# Designing a minibinder against a DUF1036 domain-containing protein

The binder covers a mixed surface on a DUF1036 domain-containing protein from Niveibacterium. Strands and loops present aromatic, nonpolar and acidic side chains, with a helical region alongside. All structures here are modeled, and every statement about binding is a computed prediction rather than a measurement.

Target sequence: MCTLLPVACSNGQPELAQAIEGCRRGVRFDAKQRSALDSTKAFVACVDSHAGKDGQRLFAEKRAIFDALPHHPCEYVGIWAATRSEQHYRMVLDEDGSFRGQAYSDTRQVTSGMTGSWGVAGQRIVWMYDTGLTWPPDINTIRPIGKNAFELDEVDGSTTRYDLLDRSPFERCAPPS

Starting binder, 63 residues: MDDVTNIEIIDDEDDGLRYVKFTWRGQELKVPYDMIEFFAGPDPTIDEIESVIRKRYLHFFLN

Modelled complex:
């Protein structure tokens, strides 16, 4: 319907944008004691209840991508060295659905950092940056290489290679002794 | 994709965080500056900021 009558239809995007901004602020205010995954869950629930009918329809299409966020398969849990072009990262993907990324210079000094929530469904990984409160989510296709490596096809056409550094700190996902 | 215009780095007084504000398809939008810097590297130029926005984020603001 709306694709045939583009001038006459409300697409719900302004209502969605307002809900996203208000919910980000509200959840961040209350989120001091929450995990990033719990913050993401609260954010999604807030947006879903405040976006209005047309905004909810747009959000529901994008929210279905978040079905991955409760799933943290052990093959992706770990401390990883990640490389994309000339950029290098240390990525900790925790079994509780949080992640922490640190970017490094050639001299191995941390230059920037990011935290958030992550999850996997099928061959897709979903990221919610900014402590779990970013919109839009980042979604990459996973190309498995083996137990100790995988690659991500980034939305910008680049590829990020992940090489496992350590999984032993994680209670459920550590390899057996 | 439509043009990204009016790119501005802002500091939000309420949460103390920095954002990139911009206009796309008649809407004012913003993304966290730290997210842009994470992908573009430190101290990105306006052109580098625009490139990250166009290549990584716009496809999720609409269906």
């Amino acid at each position: 319907m709306c694709t045939l009558l583009p001038v006459a239809c409300s697409n719900g995007q302004p209502e969605l944008a307002q809900a996203i901004e208000g919910c980000r602020r509200g959840v961040r205010f209350d989120a001091k004691q929450r995990s990033a995954l719990d913050s993401t869950k609260a954010f999604v629930a807030c947006v879903d209840s405040h976006a209005g009918k047309d905004g909810q329809r747009l959000f529901a299409e994008k929210r279905a991508i978040f079905d991955a966020l409760p799933h943290h398969p052990c093959e992706y849990v770990g401390i990883w060295a990640a490389t994309r072009s000339e950029q290098h990262y240390r990525m900790v993907l925790d079994e509780d659905g949080s992640f922490r990324g640190q970017a490094y210079s050639d001299t191995r000094q941390v230059t920037s950092g990011m935290t958030g929530s992550w999850g996997v469904a099928g061959q897709r990984i979903v990221w919610m940056y900014d402590t779990g409160l970013t919109w839009p989510p980042d979604i990459n296709t996973i190309r498995p290489i083996g137990k100790n490596a995988f690659e991500l096809d980034e939305v910008d056409g680049s590829t990020t290679r992940y090489d496992l550094l350590d999984r032993s700190p994680f209670e459920r996902c550590a390899p057996p002794s | 994709m439509d043009d990204v215009t009016n790119i501005e780095i802002i500091d939000d007084e309420d949460d103390g965080l920095r954002y990139v504000k911009f206009t796309w398809r008649g809407q004012e939008l913003k993304v966290p500056y730290d997210m842009i810097e994470f992908f573009a590297g430190p101290d990105p130029t306006i052109d580098e900021i625009e490139s990250v926005i166009r290549k990584r984020y716009l496809h999720f603001f609409l269906n």

Initially, the binder's first helix rests Met35 and Phe38 against target Met114. Its second helix places Arg56 among the target's Asp138, Glu154 and Asp156, and Phe60 against target Pro136. Each variant is compared with the parent sequence, the best design so far, and its mutations are discarded unless it becomes the new parent.

## 1. P32S/R56E/N63L

P32S/R56E/N63L is predicted to weaken binding, and no reliable complex emerges. Binder Pro32 and Asn63 had little contact, whereas Arg56 formed salt bridges with the target's acidic cluster. Glutamate there would plausibly be repelled, although the mutations are not tested separately.

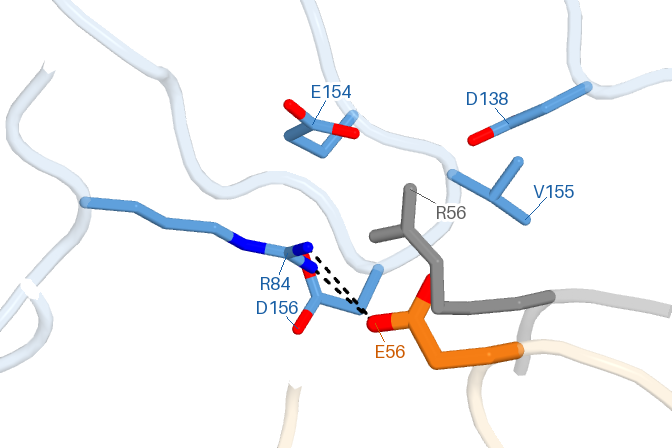
Binder R56E near target Arg84, Asp138, Glu154 and Asp156, with the old side chain gray, the new one orange and target residues blue. Each close-up shows one of several predicted models, with close polar atoms joined by dashes; some don't hold up in repeat predictions, and the text doesn't count them.

## 2. Q27V

Q27V leaves a much stronger predicted binder and becomes the parent sequence. Neither side chain, on the binder's third strand, contacts the target steadily. Instead the pose shifts, bringing binder Val31, Met35 and Ile36 onto target Trp135. Valine favors strands, so the benefit may be indirect.

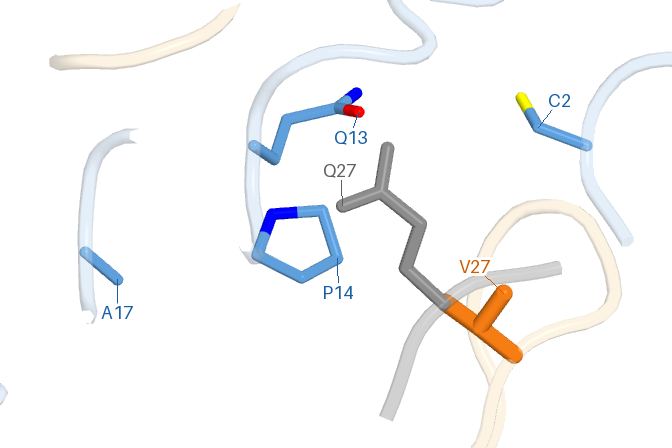
Binder Q27V with target Gln13, Pro14 and Ala17.

## 3. V27I/F39W/G41A

Engineered into the parent sequence, V27I/F39W/G41A loosens predicted binding. Binder Ile27 reaches target Pro14 and Gln18, and Ala41, like glycine, only grazes target Gln87. Binder Trp39 keeps the backbone hydrogen bond to target Arg84 but loses phenylalanine's packing against Tyr129 and Trp135, suggesting that the larger ring fits poorly.

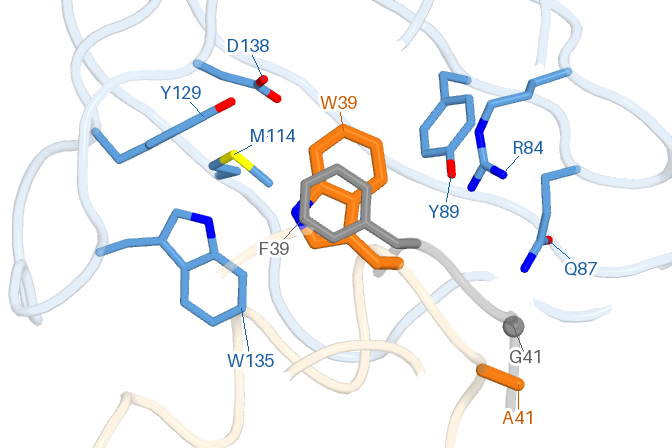
Binder F39W/G41A with target Arg84, Gln87, Tyr129 and Trp135.

## 4. D3E/P32V/F61Y

The D3E/P32V/F61Y variant is expected to bind more strongly and becomes the parent sequence. Binder position 3 makes no steady contact, while position 32 trades target Gly132 and Trp135 for Leu133. Binder Tyr61 retains packing on target Gln13, Leu16 and Pro136, adding Ala17, Ile20 and a backbone hydrogen bond to Gln13. This broader coverage may contribute to the gain.

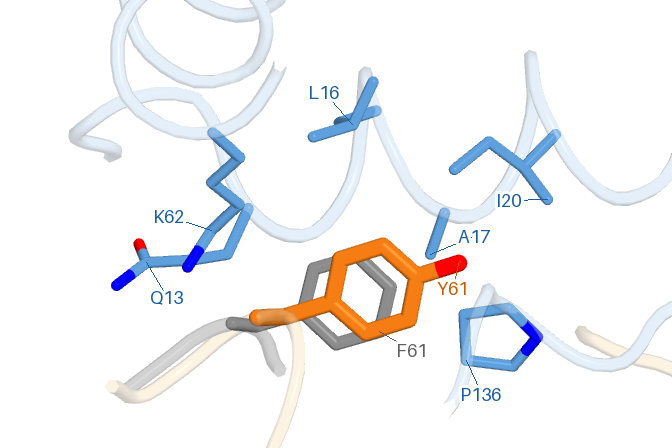
Binder F61Y with target Gln13, Leu16, Ala17, Ile20 and Pro136.

## 5. R56Y/H59Y/L62M

R56Y/H59Y/L62M weakens modeled binding. In the binder's second helix, Tyr59 packs on target Val155 as histidine did, and Met62 has no steady partner. Neutral Tyr56 gives up arginine's salt bridges, a likely cost that a new bridge from binder Lys55 to target Asp156 apparently cannot offset.

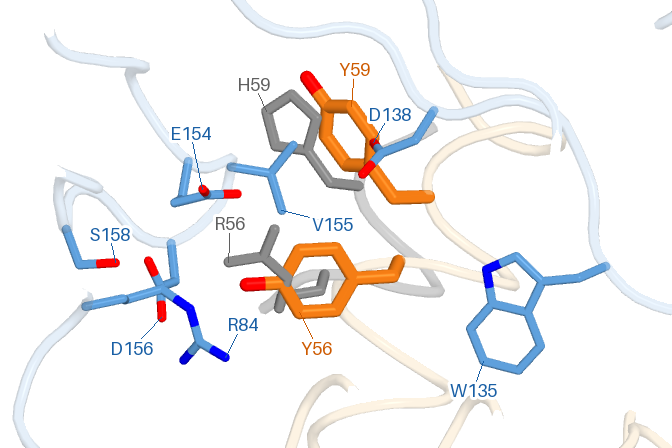
Binder R56Y/H59Y with target Asp138, Glu154, Val155 and Asp156.

## 6. L29F

L29F leaves a much weaker predicted binder. On the third strand, phenylalanine keeps leucine's contact with target Ala17 but exchanges Gln18 for Glu21. The pose shifts, separating binder Lys30 from target Thr134 and binder Val31 from target Trp135. In this parent, the ring seems to fit only at its neighbors' expense.

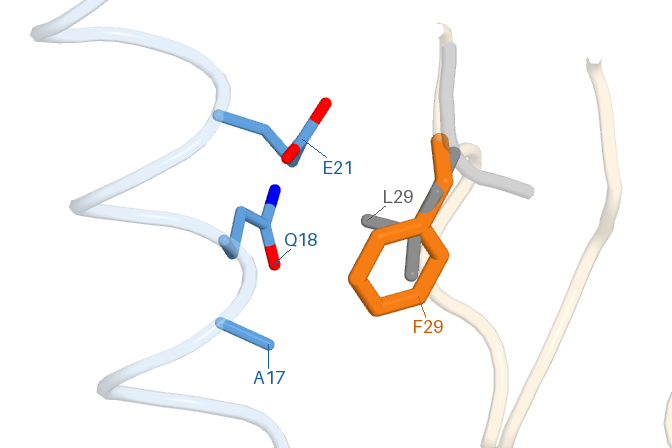
Binder L29F with target Ala17, Gln18 and Glu21.

## 7. L17W/Y19F/F38L

Introduced into the parent sequence, L17W/Y19F/F38L greatly loosens predicted binding. Binder Trp17 gains contact with target Gly132, while Phe19 loses tyrosine's faint contact with target Arg25. Binder Leu38 still meets target Tyr89 and Met114 but no longer reaches Gly101, Gln102 or Ala103. The smaller side chain may underfill this patch.

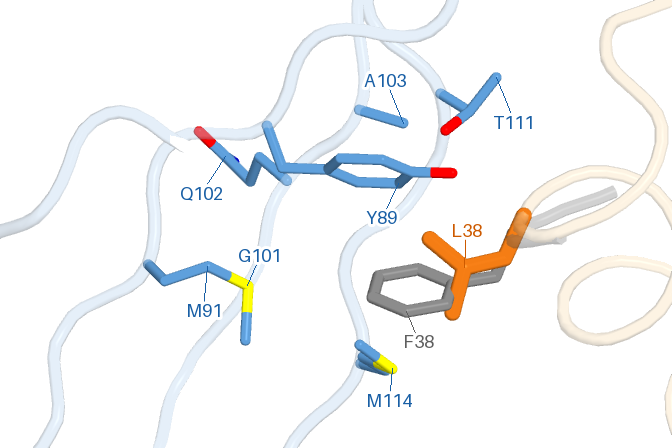
Binder F38L with target Tyr89, Gly101, Gln102, Ala103 and Met114.

## 8. G41K/R56Y/F60Y

The G41K/R56Y/F60Y variant probably binds far less strongly, as the model cannot place it confidently. It enlarges the binder's loop residue Gly41, removes the charge of Arg56 and adds a hydroxyl to Phe60, which packed against target Ile20, Lys62, Pro136 and Pro137. Any of these could contribute.

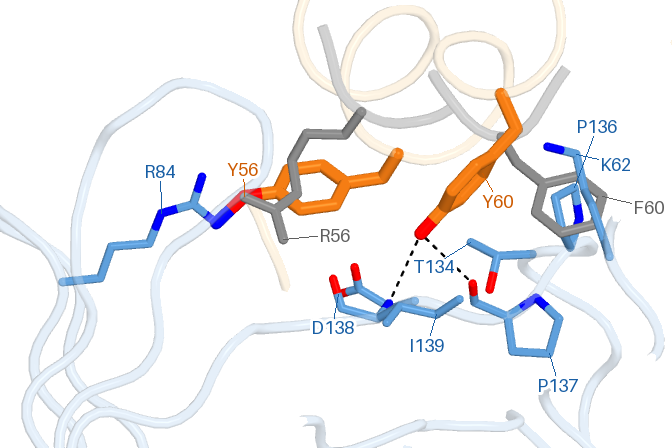
Binder F60Y/R56Y with target Lys62, Pro136, Pro137 and Asp138.

## 9. D12S

D12S is predicted to weaken binding sharply. Asp12, on the binder's first strand, only brushed target Arg25, and serine has no steady contact. Yet the pose shifts, and binder Lys30 and Val31 lose target Thr134 and Trp135. Local contacts do not explain so large an effect.

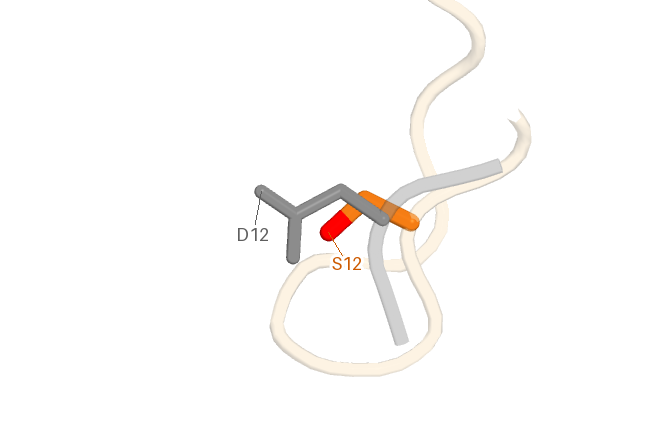
Binder D12S, with the old binder laid onto the new pose and no target residue close enough to draw.

## 10. M35K

M35K leaves a far weaker predicted binder, with no dependable pose. Binder Met35 nestled among target Met114, Tyr129, Leu133 and Trp135. Lysine is similarly long and flexible, but burying its charge among these largely nonpolar side chains is probably costly.

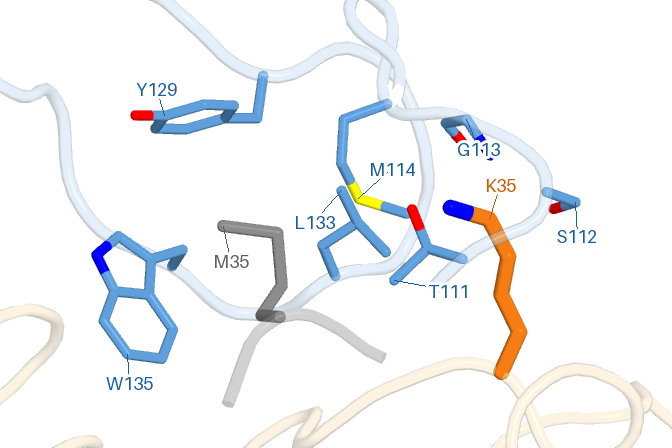
Binder M35K laid onto the earlier pose, with target Met114, Tyr129, Leu133 and Trp135.

## 11. W24F/L29F/V31I

Built into the parent sequence, W24F/L29F/V31I greatly loosens modeled binding. Binder position 24 loses target Gln13, position 29 keeps Ala17 but loses Gln18, and position 31 leaves Trp135 and merely skims Thr134. Each substitution is chemically modest, but together they appear to disturb how the binder's sheet meets the target.

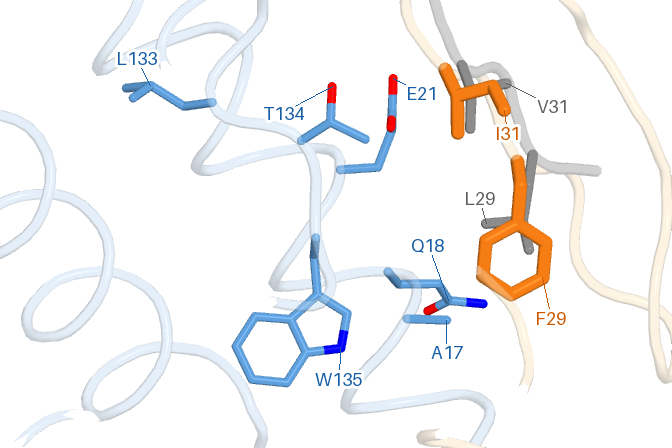
Binder L29F/V31I with target Ala17, Gln18, Thr134 and Trp135.

## 12. V27S/R56K/Y61F

The V27S/R56K/Y61F variant is expected to bind much less strongly, and its pose shifts. Binder Ser27 loses valine's packing on target Pro14 and Gln18. Binder Lys56 keeps salt bridges to target Asp138 and Glu154 but not Asp156, while Phe61 leaves target Leu16, Ala17 and Ile20. The damage cannot be assigned to one mutation.

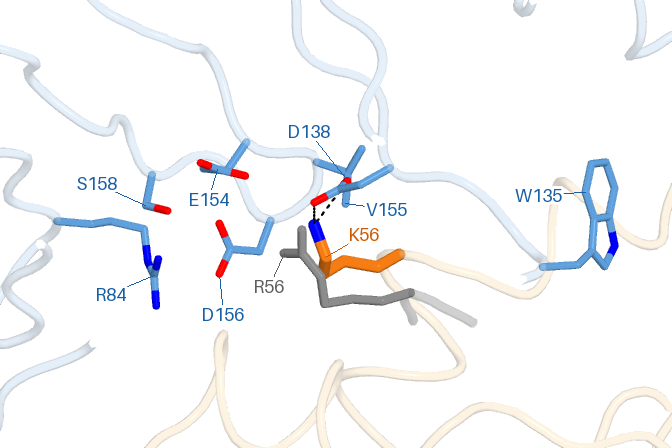
Binder R56K with target Asp138, Glu154, Val155 and Asp156.

## 13. K55R

K55R leaves predicted binding essentially unchanged, so the parent keeps lysine. Both side chains pack against target Asp156 from the binder's second helix. Arginine adds a hydrogen bond to that residue's backbone without evident benefit, suggesting that either long, positive side chain serves.

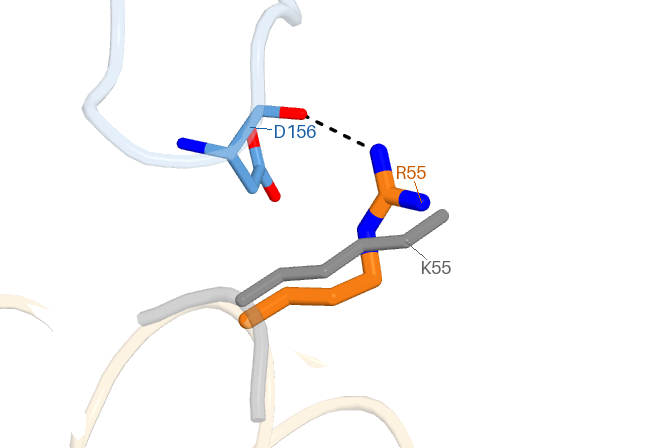
Binder K55R with target Asp156.

## 14. D12E/F60L/Y61H

D12E/F60L/Y61H leaves a much weaker predicted binder whose placement is uncertain. Besides lengthening the binder's peripheral Asp12, it shrinks Phe60 and Tyr61, which together covered target Ile20 and Pro136. Leucine and the more polar histidine may cover that nonpolar surface less well.

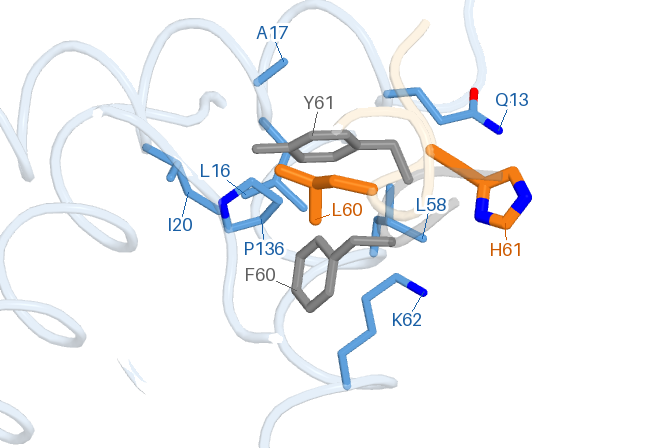
Binder Y61H/F60L laid onto the earlier pose, with target Leu16, Ile20, Lys62 and Pro136.

## 15. D15S/Y19Q/P42L

Engineered into the parent sequence, D15S/Y19Q/P42L sharply loosens predicted binding, and no convincing complex forms. Binder Asp15 and Tyr19 had little or no contact, but Pro42 packed on target Ser105, Arg108 and Val110. Losing proline may relax that loop, although effects on the binder's fold are also possible.

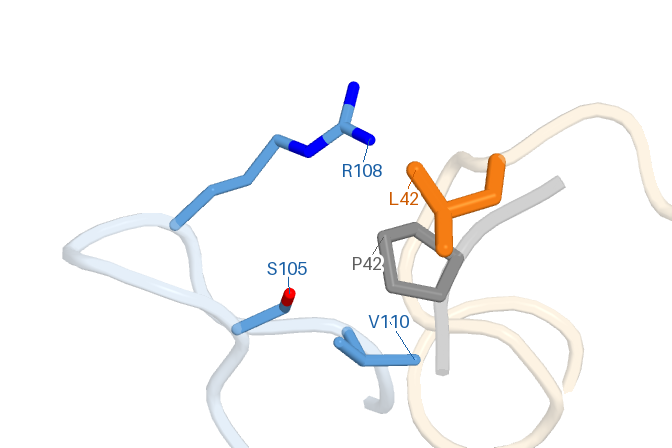
Binder P42L laid onto the earlier pose, with target Ser105, Arg108 and Val110.

## 16. Y19S/I36K/E37Q

The Y19S/I36K/E37Q variant probably binds far less strongly and yields no trustworthy pose. The binder loses a strand aromatic at position 19 and the charge of Glu37, which lay against target Val110. Binder Ile36 packed on target Trp135, so lysine may again bring charge to a site suited to nonpolar packing.

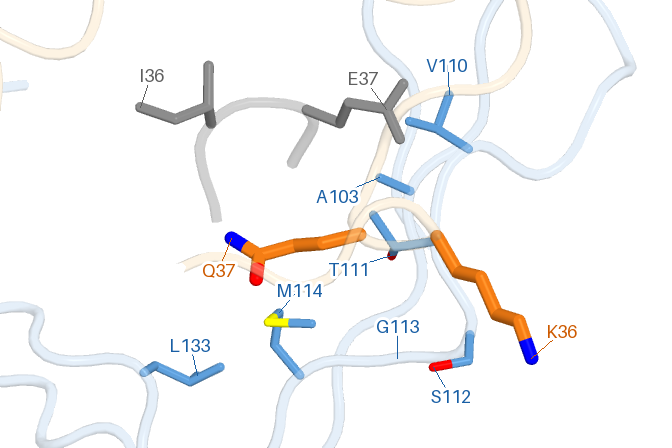
Binder E37Q/I36K laid onto the earlier pose, with target Val110, Ser112, Met114 and Leu133.

## 17. Y61F

Y61F greatly weakens predicted binding, leaving no reliably placed complex. Only a hydroxyl is removed from the binder residue that spanned target Gln13, Leu16, Ala17, Ile20 and Pro136. Tyrosine therefore matters in this parent, but the contacts do not show why: its hydrogen bond to Gln13 was a backbone interaction.

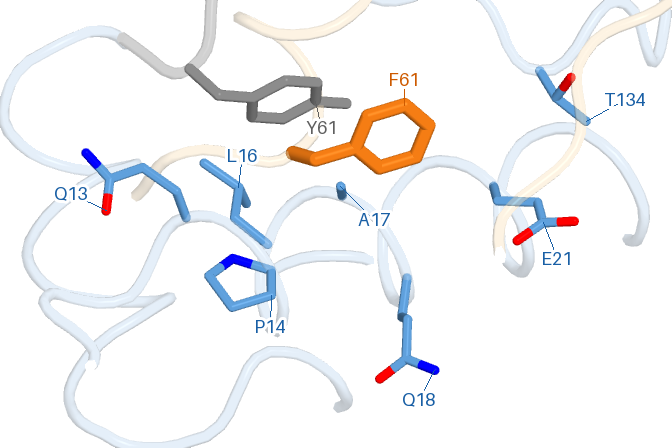
Binder Y61F laid onto the earlier pose, with target Gln13, Leu16 and Ala17.

## 18. V27L/K30E/K55R

V27L/K30E/K55R leaves a far weaker predicted binder. Binder Leu27 moves from target Pro14 and Gln18 to Ala17. Binder Glu30 loses lysine's backbone hydrogen bonds to target Glu21 and Thr134 and puts negative charge near Glu21. Since K55R, which still packs on target Asp156, was neutral alone, the strand mutations are the likelier causes.

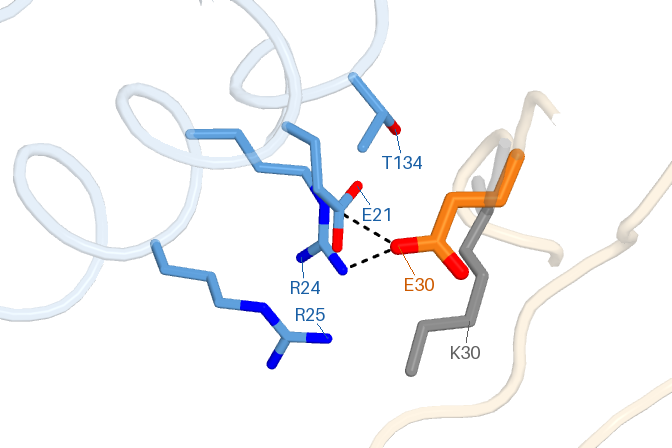
Binder K30E with target Glu21, Arg24, Arg25 and Thr134.

## 19. L17K/L29F/V32P

Introduced into the parent sequence, L17K/L29F/V32P tightens predicted binding and is carried forward. Binder position 17 still has no steady contact. In a shifted pose, binder Phe29 packs on target Ala17 and Ile20 rather than Ala17 and Gln18, and the restored Pro32 leaves target Leu133 for Thr131 and Thr134. L29F was unfavorable alone, so its effect appears to depend on the accompanying mutations, perhaps through proline reshaping the strand.

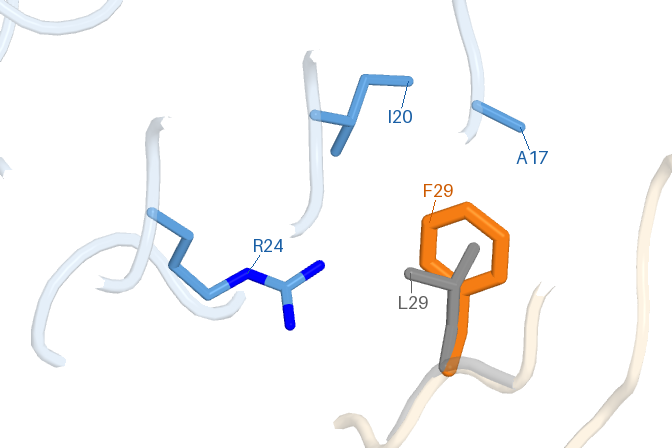
Binder L29F, with the old binder laid onto the new pose, beside target Ala17, Ile20 and Arg24.

## The resulting design

The best design overall is variant 19, which differs from the start by D3E/L17K/Q27V/L29F/F61Y. Its interface is modeled with confidence, and it is predicted to bind far more strongly than the starting binder.

Final sequence: MDEVTNIEIIDDEDDGKRYVKFTWRGVEFKVPYDMIEFFAGPDPTIDEIESVIRKRYLHFYLN

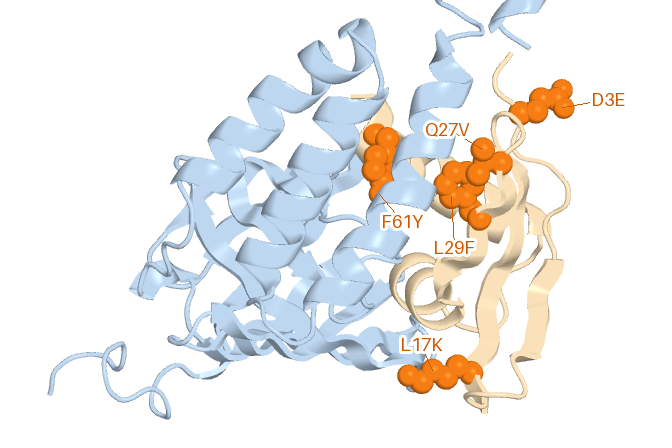
The final complex, with the target pale blue, the binder pale orange and side chains that differ from the start as orange spheres.

## What this target wants from a binder

The predictions favor nonpolar packing around target Trp135, supplied by binder Val31, Met35, Ile36, Phe39, Val52 and Tyr57. Nearby, binder Phe38 covers target Tyr89, Gly101, Ala103 and Met114. The second helix contributes Phe60 and Tyr61 against target Pro136 and the adjoining helices, and Arg56 against target Asp138 and Glu154. Binder position 55 accepts lysine or arginine.

Along the target helix bearing Ala17, the models favor binder Val27, with Phe29 favored only in the company of Lys17 and Pro32.

The clearest mutations to avoid are M35K, Y61F and D12S, each strongly unfavorable alone in the parent tested. Evidence from combined mutations also argues, less directly, against replacing binder Arg56, shrinking Phe38 or Phe60, enlarging Phe39, and placing lysine at position 36 or glutamate at position 30.